# Reading a minibinder interface on a YbaB/EbfC protein

The starting design is a 78-residue minibinder that sets its second and third helices against a YbaB/EbfC family nucleoid-associated protein from an Omnitrophica bacterium.

Target: MLDKLKNIFEAQKKMNEVKKGLEGICIDHEAAGGKIKISMTGTQRVVSFEIDSEFLQPEKKEKLQKELVSCVNGAADKVQRVAAEKLKSTMGDLKIPGF

Starting binder: VSDFLEGLSPKNRKIVKLALEAFQAQKNGDEPLYYELLKKVVEMEDDTSYVIKIFGYFFLQSLNGNSDAFDDIYDFLQ

Folding the sequences together gives this model.
Amino acid sequence: MLDKLKNIFEAQKKMNEVKKGLEGICIDHEAAGGKIKISMTGTQRVVSFEIDSEFLQPEKKEKLQKELVSCVNGAADKVQRVAAEKLKSTMGDLKIPGF
Amino acid sequence: VSDFLEGLSPKNRKIVKLALEAFQAQKNGDEPLYYELLKKVVEMEDDTSYVIKIFGYFFLQSLNGNSDAFDDIYDFLQ
């Protein structure tokens, strides 16, 4: 009983360390052939966008909206993969379901 | 809802549900409840590696900035 709980507590402690490390990093992602760029934290908070001025025309509104959605989702997926890799590395290559 | 959750045996569904409640108790800072629930989990499941994988799954889900994901998981496990 106590040994099992201690192992789980140690694993949770390592997960908290991973979370703290992710809070301190930014991950960059590009969409629209590099014309849209996003910076996102390891905890999936958007820090900034860079948008090429070609998207700042009224006729580009729908394209811009579509590309922004794709860009945010792609960045979130990338951050998730980075987080999963850091966790696996920290936990001795633990296989996480769905990751 | 992931394929992992859909493939759970009835026993493992109970274990994952208790583990989710333990994970949420710890997130809320309720240490007595966390320890109580975690003891129940390890009483039902001898493989601590499996329990740790469940907590790893919840940890990664929590990073989506998406508390609604846990509501969906909780509803599925009912």

Binder helix 2 covers the target's Met1, Leu5, Ile8 and Phe9. Helix 3 runs from the target's Ile8 past Met15 to Leu87 and its tail. The binder's Asp46 forms a salt bridge with target Lys4.

All structures are model-generated, and every effect on binding is computed from them rather than measured. Each step changes the baseline, the best design so far, and changes carry forward only where stated. Changed residues are the binder's; the partners they touch are the target's.

## Step 1: V42I, K53R

Val42 in helix 2 touches the target's Met1, Lys4 and Leu5; Lys53 in helix 3 touches Leu94. Are V42I and K53R likely to reinforce the interaction?

Result: No, it is likely left as is. Ile42 adds Ile8, and Arg53 hydrogen-bonds to the Lys95 backbone. Both preserve the old chemistry, which may explain the even outcome.

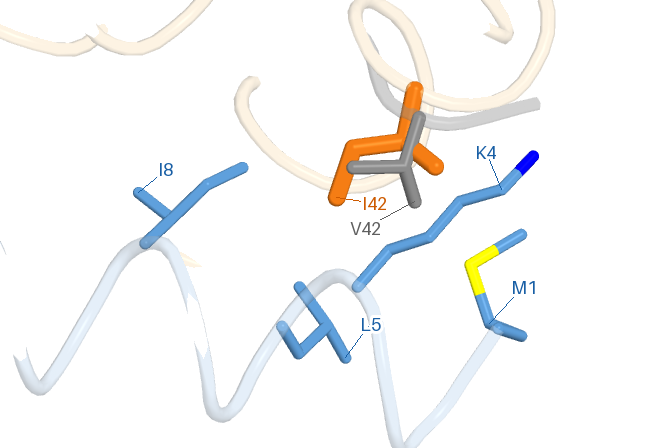
V42I beside target Met1, Lys4, Leu5 and Ile8, with the old side chain gray, the new orange and the target blue. Only one of the repeated predictions is pictured each time, with dashes for its possible hydrogen bonds; the description keeps to bonds found in a majority of the models.

## Step 2: K39A, V51A, L60P

Lys39 meets the target's Leu5, and Val51 meets Ile8. Leu60 lies against Ala83, Ala84, Leu87, Ile96 and Phe99, its backbone hydrogen-bonded to Gln80. Is this variant a predicted improvement or regression?

Result: A large regression, with no reliable placement on the target. Proline probably distorts helix 3, though both alanines also remove interface surface.

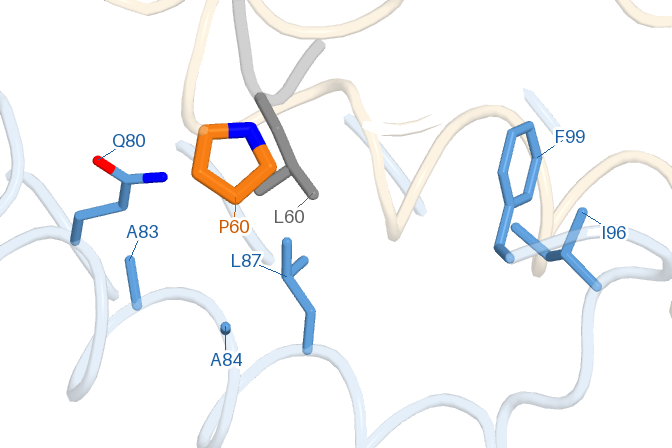
L60P with target Gln80, Ala83, Ala84, Leu87, Ile96 and Phe99.

## Step 3: K53R, F55L

Lys53 touches the target's Leu94, while Phe55 in helix 3 spans Ile8, Gln12 and Met15. Is the variant predicted to lose affinity?

Result: No, predicted affinity is preserved. Arg53 adds Lys95, and Leu55 keeps only Met15. A smaller hydrophobic side chain apparently suffices at 55.

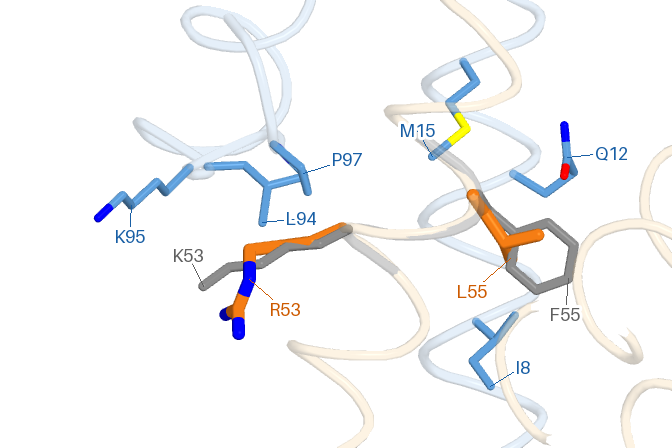
K53R and F55L with target Ile8, Gln12, Met15, Leu94 and Lys95.

## Step 4: F55Y, Y57F

Phe55 covers the target's Ile8, Gln12 and Met15; Tyr57 rests on Pro97 and Phe99. Does the modelled variant hold on more tightly?

Result: Seemingly not; its grip loosens. Tyr55 retains only Gln12, Phe57 only Pro97, and binder Leu60 leaves Ala83 and Ala84. A hydroxyl may suit the greasy Ile8–Met15 patch poorly, but either change could contribute.

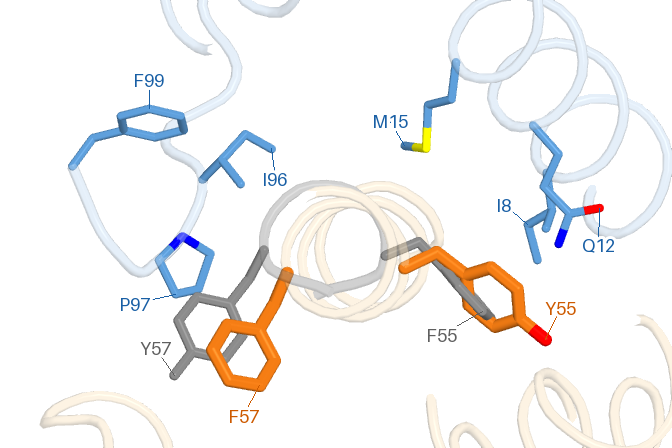
F55Y and Y57F with target Ile8, Gln12, Met15, Pro97 and Phe99.

## Step 5: V1G, G56A, N64F

Val1 has no lasting contact. In helix 3, Gly56 grazes the target's Met15, Leu87 and Ile96, and Asn64 grazes Gln44 and Gln80. Are these changes likely to reinforce the interaction?

Result: Yes, it is likely reinforced, and all three enter the baseline. Gly1 brushes Gly98, Ala56 meets Ile96, and Phe64 settles against Gln44, Val79, Gln80 and Ala83. The ring plausibly buries an underused, partly nonpolar patch, although its effect is not isolated.

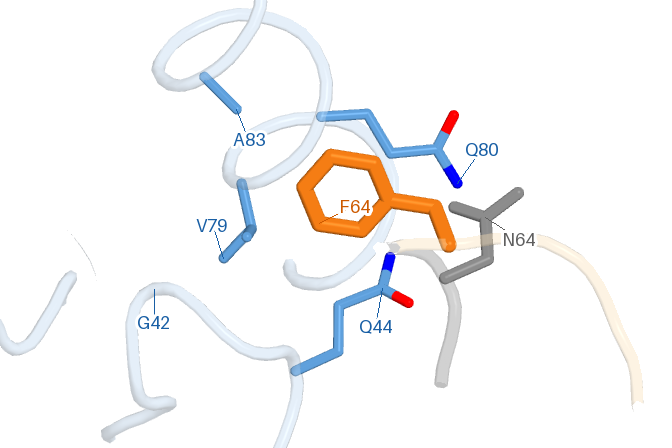
N64F with target Gln44, Val79, Gln80 and Ala83.

## Step 6: G1T, V42G, K53M

Gly1 brushes the target's Gly98, Val42 covers Met1, Lys4 and Leu5, and Lys53 touches Leu94. Is this a predicted improvement or regression?

Result: Neither; it performs on par. Thr1 makes no lasting contact, Gly42 trades packing for a backbone hydrogen bond to Lys4, and Met53 moves to Pro97. The side chain at 42 seems dispensable here.

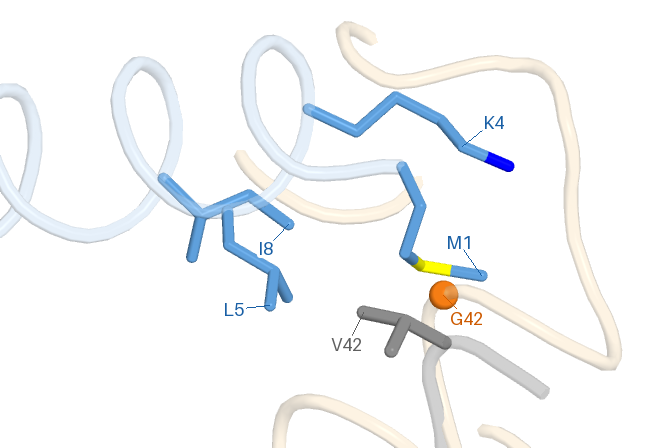
V42G with target Met1, Lys4, Leu5 and Ile8.

## Step 7: E43D, A56G

Glu43 in helix 2 touches the target's Met1, and Ala56 touches Ile96. Is the variant expected to lose affinity?

Result: No, expected affinity is preserved. Asp43 only skims Met1, and Gly56 skims Met15 and Leu87. With Gly1 and Ala56 each replaceable, Phe64 looks the likeliest source of step 5's gain.

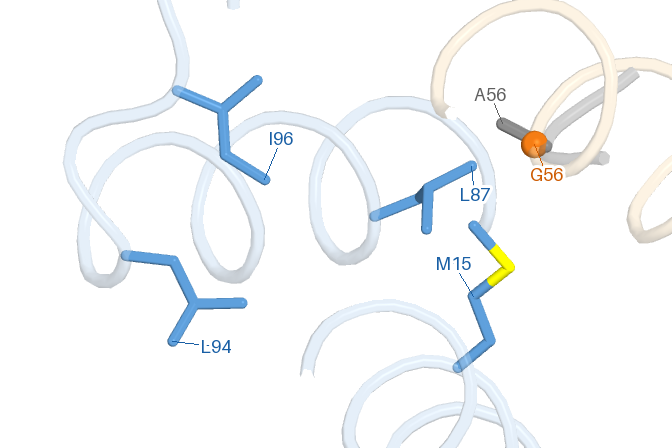
A56G with target Met15, Leu87, Leu94 and Ile96.

## Step 8: Y35F, E45D, L63F

Tyr35 in helix 2 meets the target's Phe9, loop residue Glu45 grazes Lys4, and Leu63 in helix 3 meets Lys19. Does the modelled variant hold on more tightly?

Result: Seemingly not; its grip loosens greatly. Phe35 leaves Phe9, Asp45 makes a backbone hydrogen bond to Lys4, and Phe63 reaches Lys19, Leu22 and Thr43. These contacts do not explain so large a drop.

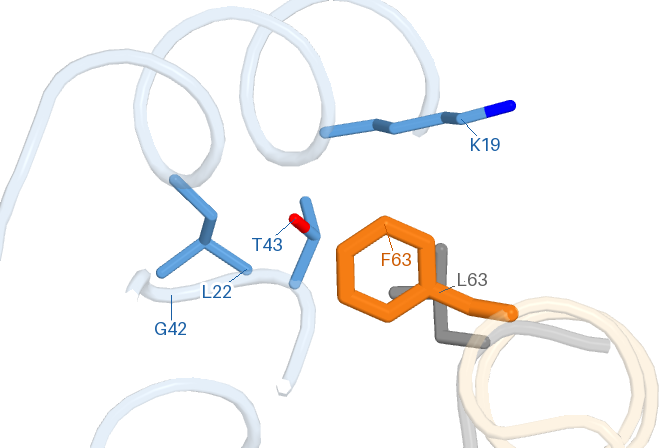
L63F with target Lys19, Leu22, Gly42 and Thr43.

## Step 9: V42I, F76E

Val42 touches the target's Met1, Lys4 and Leu5; Phe76 in helix 4 has no lasting contact. Are these changes likely to reinforce the interaction?

Result: No, it is likely left as is. Ile42 again adds Ile8 without evident benefit. Glu76 stays clear of the target, probably why its charge is tolerated.

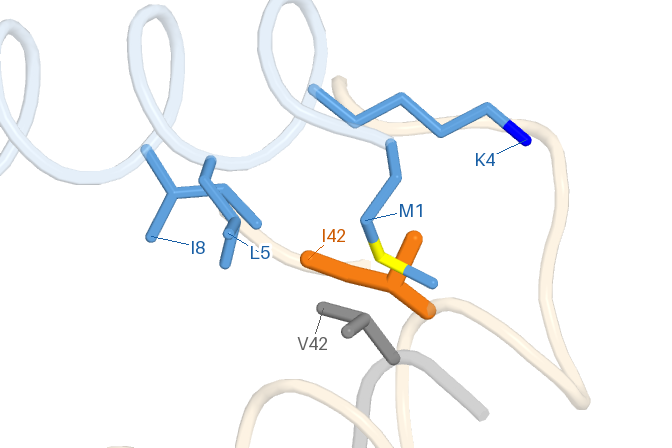
V42I with target Met1, Lys4, Leu5 and Ile8.

## Step 10: E45D, I52F, L63Y

Glu45 grazes the target's Lys4, Ile52 in helix 3 sits against Ile8 and Ala11, and Leu63 meets Lys19. Is this a predicted improvement or regression?

Result: A large regression, and the binder's position becomes uncertain. Phe52 may crowd the target helix. However, Asp45 and a ring at 63 also appear in step 8, so the blame cannot be assigned.

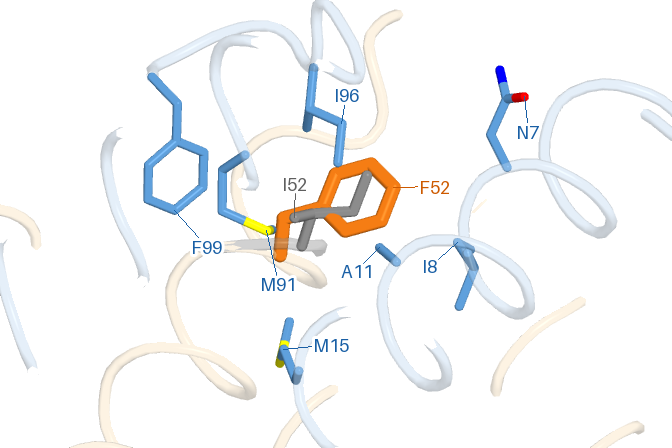
I52F with target Asn7, Ile8, Ala11 and Met15.

## Step 11: A56R, Y57W

Ala56 touches the target's Ile96, while Tyr57 now only skims Ile96 and Pro97. Is the variant predicted to lose affinity?

Result: Yes, predicted affinity is lost. Arg56 extends among Met15, Leu87 and Met91, and Trp57 meets Phe99. Putting a long, charged side chain in such oily surroundings is probably costly, though tryptophan may contribute.

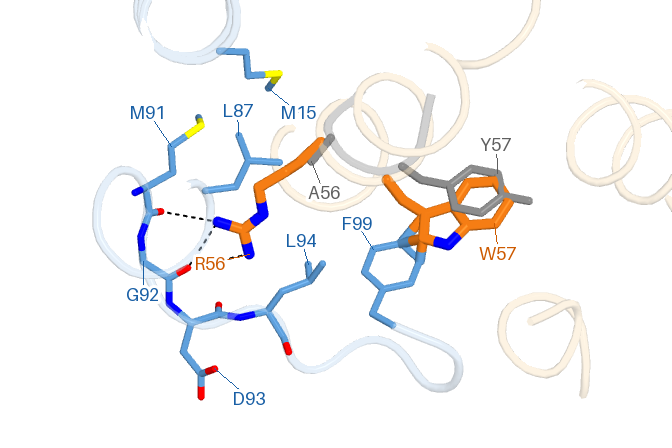
A56R and Y57W with target Met15, Leu87, Met91 and Phe99.

## Step 12: Y35F, F59Y

Tyr35 meets the target's Phe9, and Phe59 in helix 3 lies against Met15, Lys19 and Leu87. Does the modelled variant hold on more tightly?

Result: Seemingly not; its grip loosens. Phe35 keeps Phe9, while Tyr59 exchanges Leu87 for Asn16. The hydroxyl may draw the ring toward more polar surroundings, but neither change is tested alone.

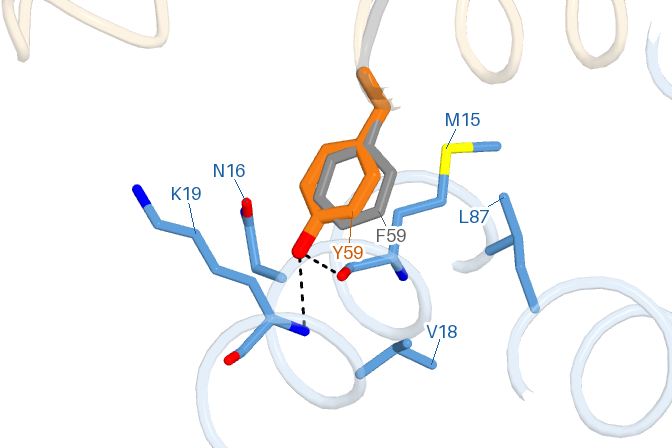
F59Y with target Met15, Asn16, Lys19 and Leu87.

## Step 13: Y35V, V42I, S62D

Tyr35 touches the target's Phe9, Val42 covers Met1, Lys4 and Leu5, and Ser62 has no lasting contact. Are these changes likely to reinforce the interaction?

Result: No, it is likely left as is. Val35 loses Phe9, Ile42 adds Ile8, and Asp62 finds no partner. Position 35 seems forgiving, which shifts suspicion in step 12 toward Tyr59.

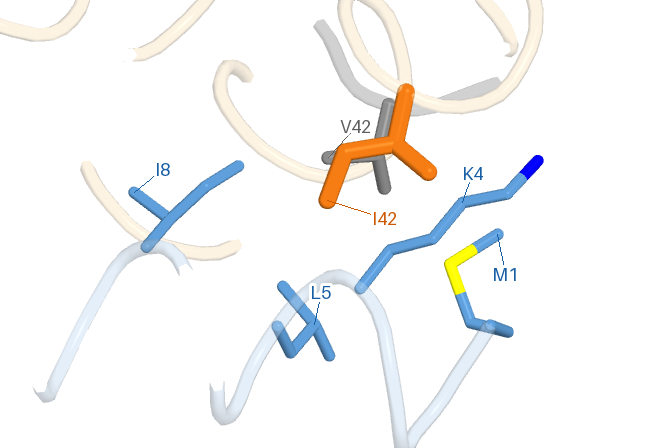
V42I with target Met1, Lys4, Leu5 and Ile8.

## Step 14: V42L, Y57F

Val42 covers the target's Met1, Lys4 and Leu5; Tyr57 skims Ile96 and Pro97. Is this a predicted improvement or regression?

Result: Neither; it performs on par. Leu42 adds Ile8, and Phe57 skims the same partners as before. The hydroxyl at 57 appears unnecessary, pointing toward Tyr55 in step 4.

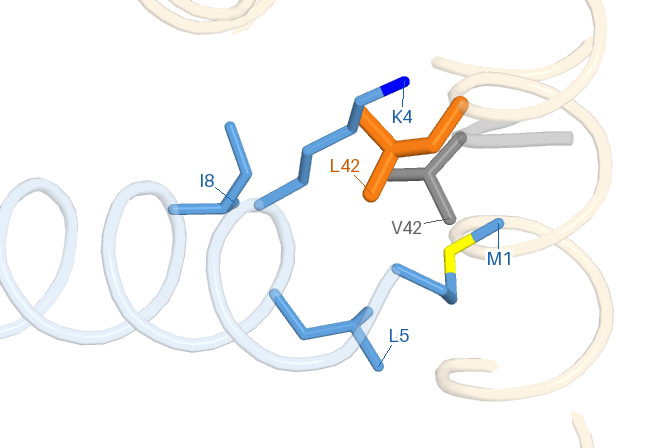
V42L with target Met1, Lys4, Leu5 and Ile8.

## Step 15: I52M, F55Y, Y57W

Ile52 touches the target's Ile8 and Ala11, Phe55 rests on Ile8, and Tyr57 skims Ile96 and Pro97. Is the variant expected to lose affinity?

Result: Yes, expected affinity is lost. Met52 keeps both partners, and Trp57 engages Ile96 and Pro97, hydrogen-bonding to the latter's backbone. Tyr55 again abandons Ile8 for Gln12, a plausible cause, although Trp57 also accompanies step 11's decline.

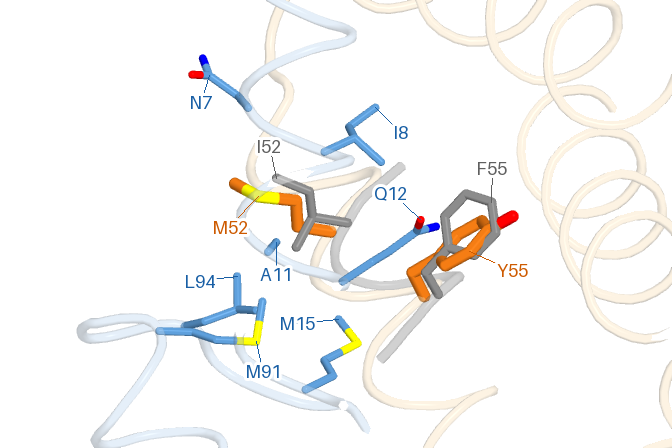
I52M and F55Y with target Ile8, Ala11, Gln12 and Met15.

## Step 16: E21L, F55L

Glu21 in helix 1 has no lasting contact, and Phe55 rests on the target's Ile8. Does the modelled variant hold on more tightly?

Result: Seemingly not; its grip stays similar. Leu21 stays off the interface, and Leu55 lightly brushes Ile8, Gln12 and Met15. Since looser packing is tolerated, tyrosine's trouble may be its extra length or polarity.

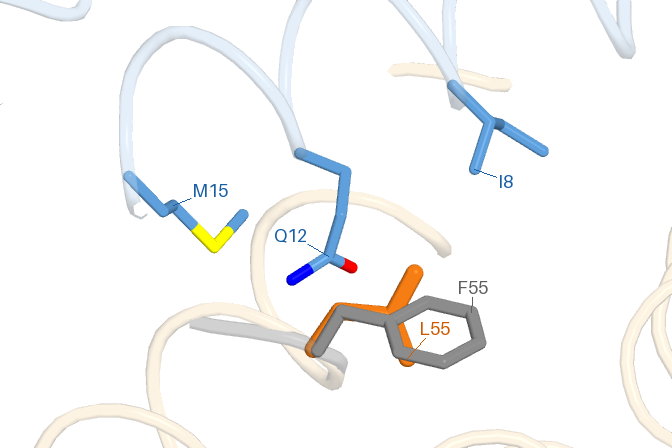
F55L with target Ile8, Gln12 and Met15.

## Step 17: K53V, Y57S, L60W

Lys53 touches the target's Leu94, Tyr57 skims Ile96 and Pro97, and Leu60 meets Leu87, Ile96 and Phe99. Are these changes likely to reinforce the interaction?

Result: No, it is likely left as is. Val53 meets Ile96 and Pro97, Ser57 grazes Phe99, and Trp60 spreads over Gln80, Ala83, Ala84 and Phe99. The target's small alanines may leave room for a large ring.

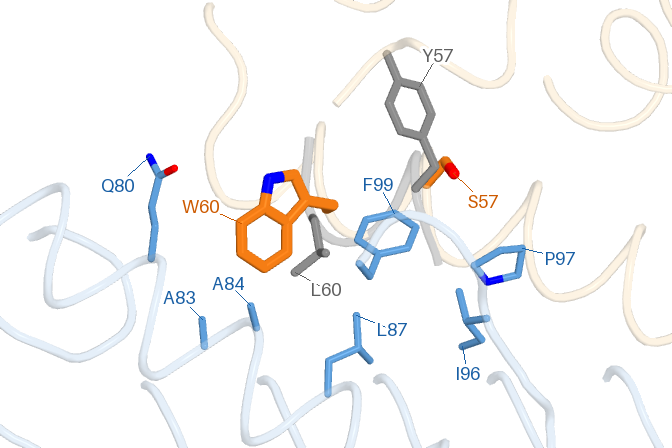
L60W and Y57S with target Gln80, Ala83, Ala84 and Phe99.

## Step 18: K53R, N66K

Lys53 touches the target's Leu94, and loop residue Asn66 has no lasting contact. Is this a predicted improvement or regression?

Result: An improvement, and both changes join the baseline. Arg53 lies along Gly98 and Phe99, hydrogen-bonding to the Gly98 backbone, while Lys66 finds no partner. Arginine may secure the target's tail. Yet earlier variants with Arg53 come out even, so context or Lys66 may matter.

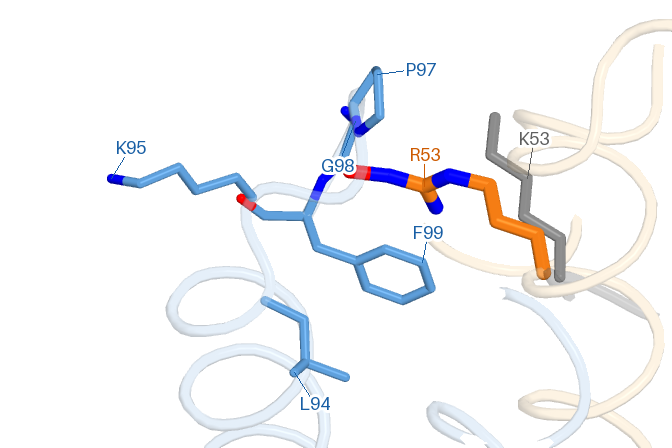
K53R with target Leu94, Pro97, Gly98 and Phe99.

## Step 19: S49K, D72E

Ser49 in helix 3 touches the target's Pro97, and Asp72 in helix 4 forms a salt bridge with Lys88. Is the variant predicted to lose affinity?

Result: Yes, predicted affinity is lost. Neither Lys49 nor Glu72 keeps a contact, and binder Ala56 leaves Phe99. Both sites may need short side chains: glutamate preserves the charge but apparently not the geometry.

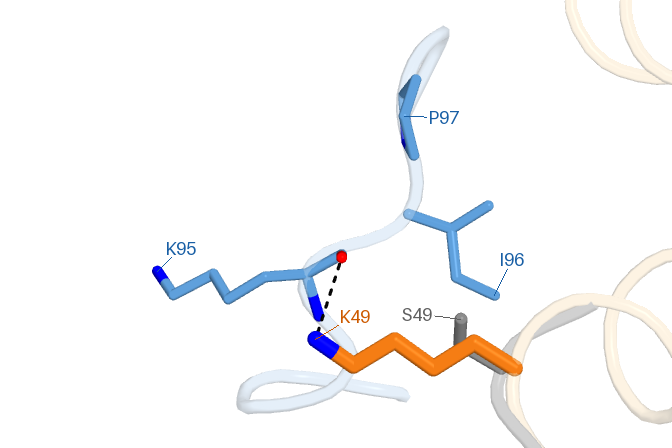
S49K with target Lys95, Ile96 and Pro97.

## What the target wants

The best design comes from step 18 and carries V1G, K53R, G56A, N64F and N66K. It is predicted to bind better than the start, with a confidently modelled interface.

Final binder: GSDFLEGLSPKNRKIVKLALEAFQAQKNGDEPLYYELLKKVVEMEDDTSYVIRIFAYFFLQSLFGKSDAFDDIYDFLQ

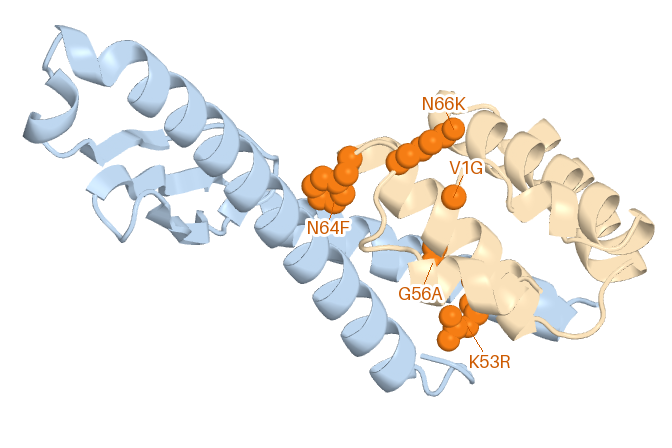
The final complex, target pale blue and binder pale orange, with side chains that differ from the start as orange spheres.

The predictions favor a largely hydrophobic helix 3. The binder's Ile52, Phe55 and Phe59 cover the target's Ile8, Ala11 and Met15, with leucine also acceptable at 55. Position 56 suits glycine or alanine, and 60 takes leucine or tryptophan beside target Ala83 and Ala84. Phe64, against target Val79 and Gln80, is the best-supported addition.

Around this core, the models favor keeping binder Arg53 at the target's tail, Ser49 against target Pro97, and the salt bridges from binder Asp46 and Asp72 to target Lys4 and Lys88. Extra bulk at binder position 42 brings no predicted gain.

The predictions argue against proline at 60, arginine at 56 and tyrosine at 55 or 59. Rings at 52 or 63, Asp45, Trp57, Lys49 and Glu72 are also suspect. All these warnings come from combined changes, so each remains an inference.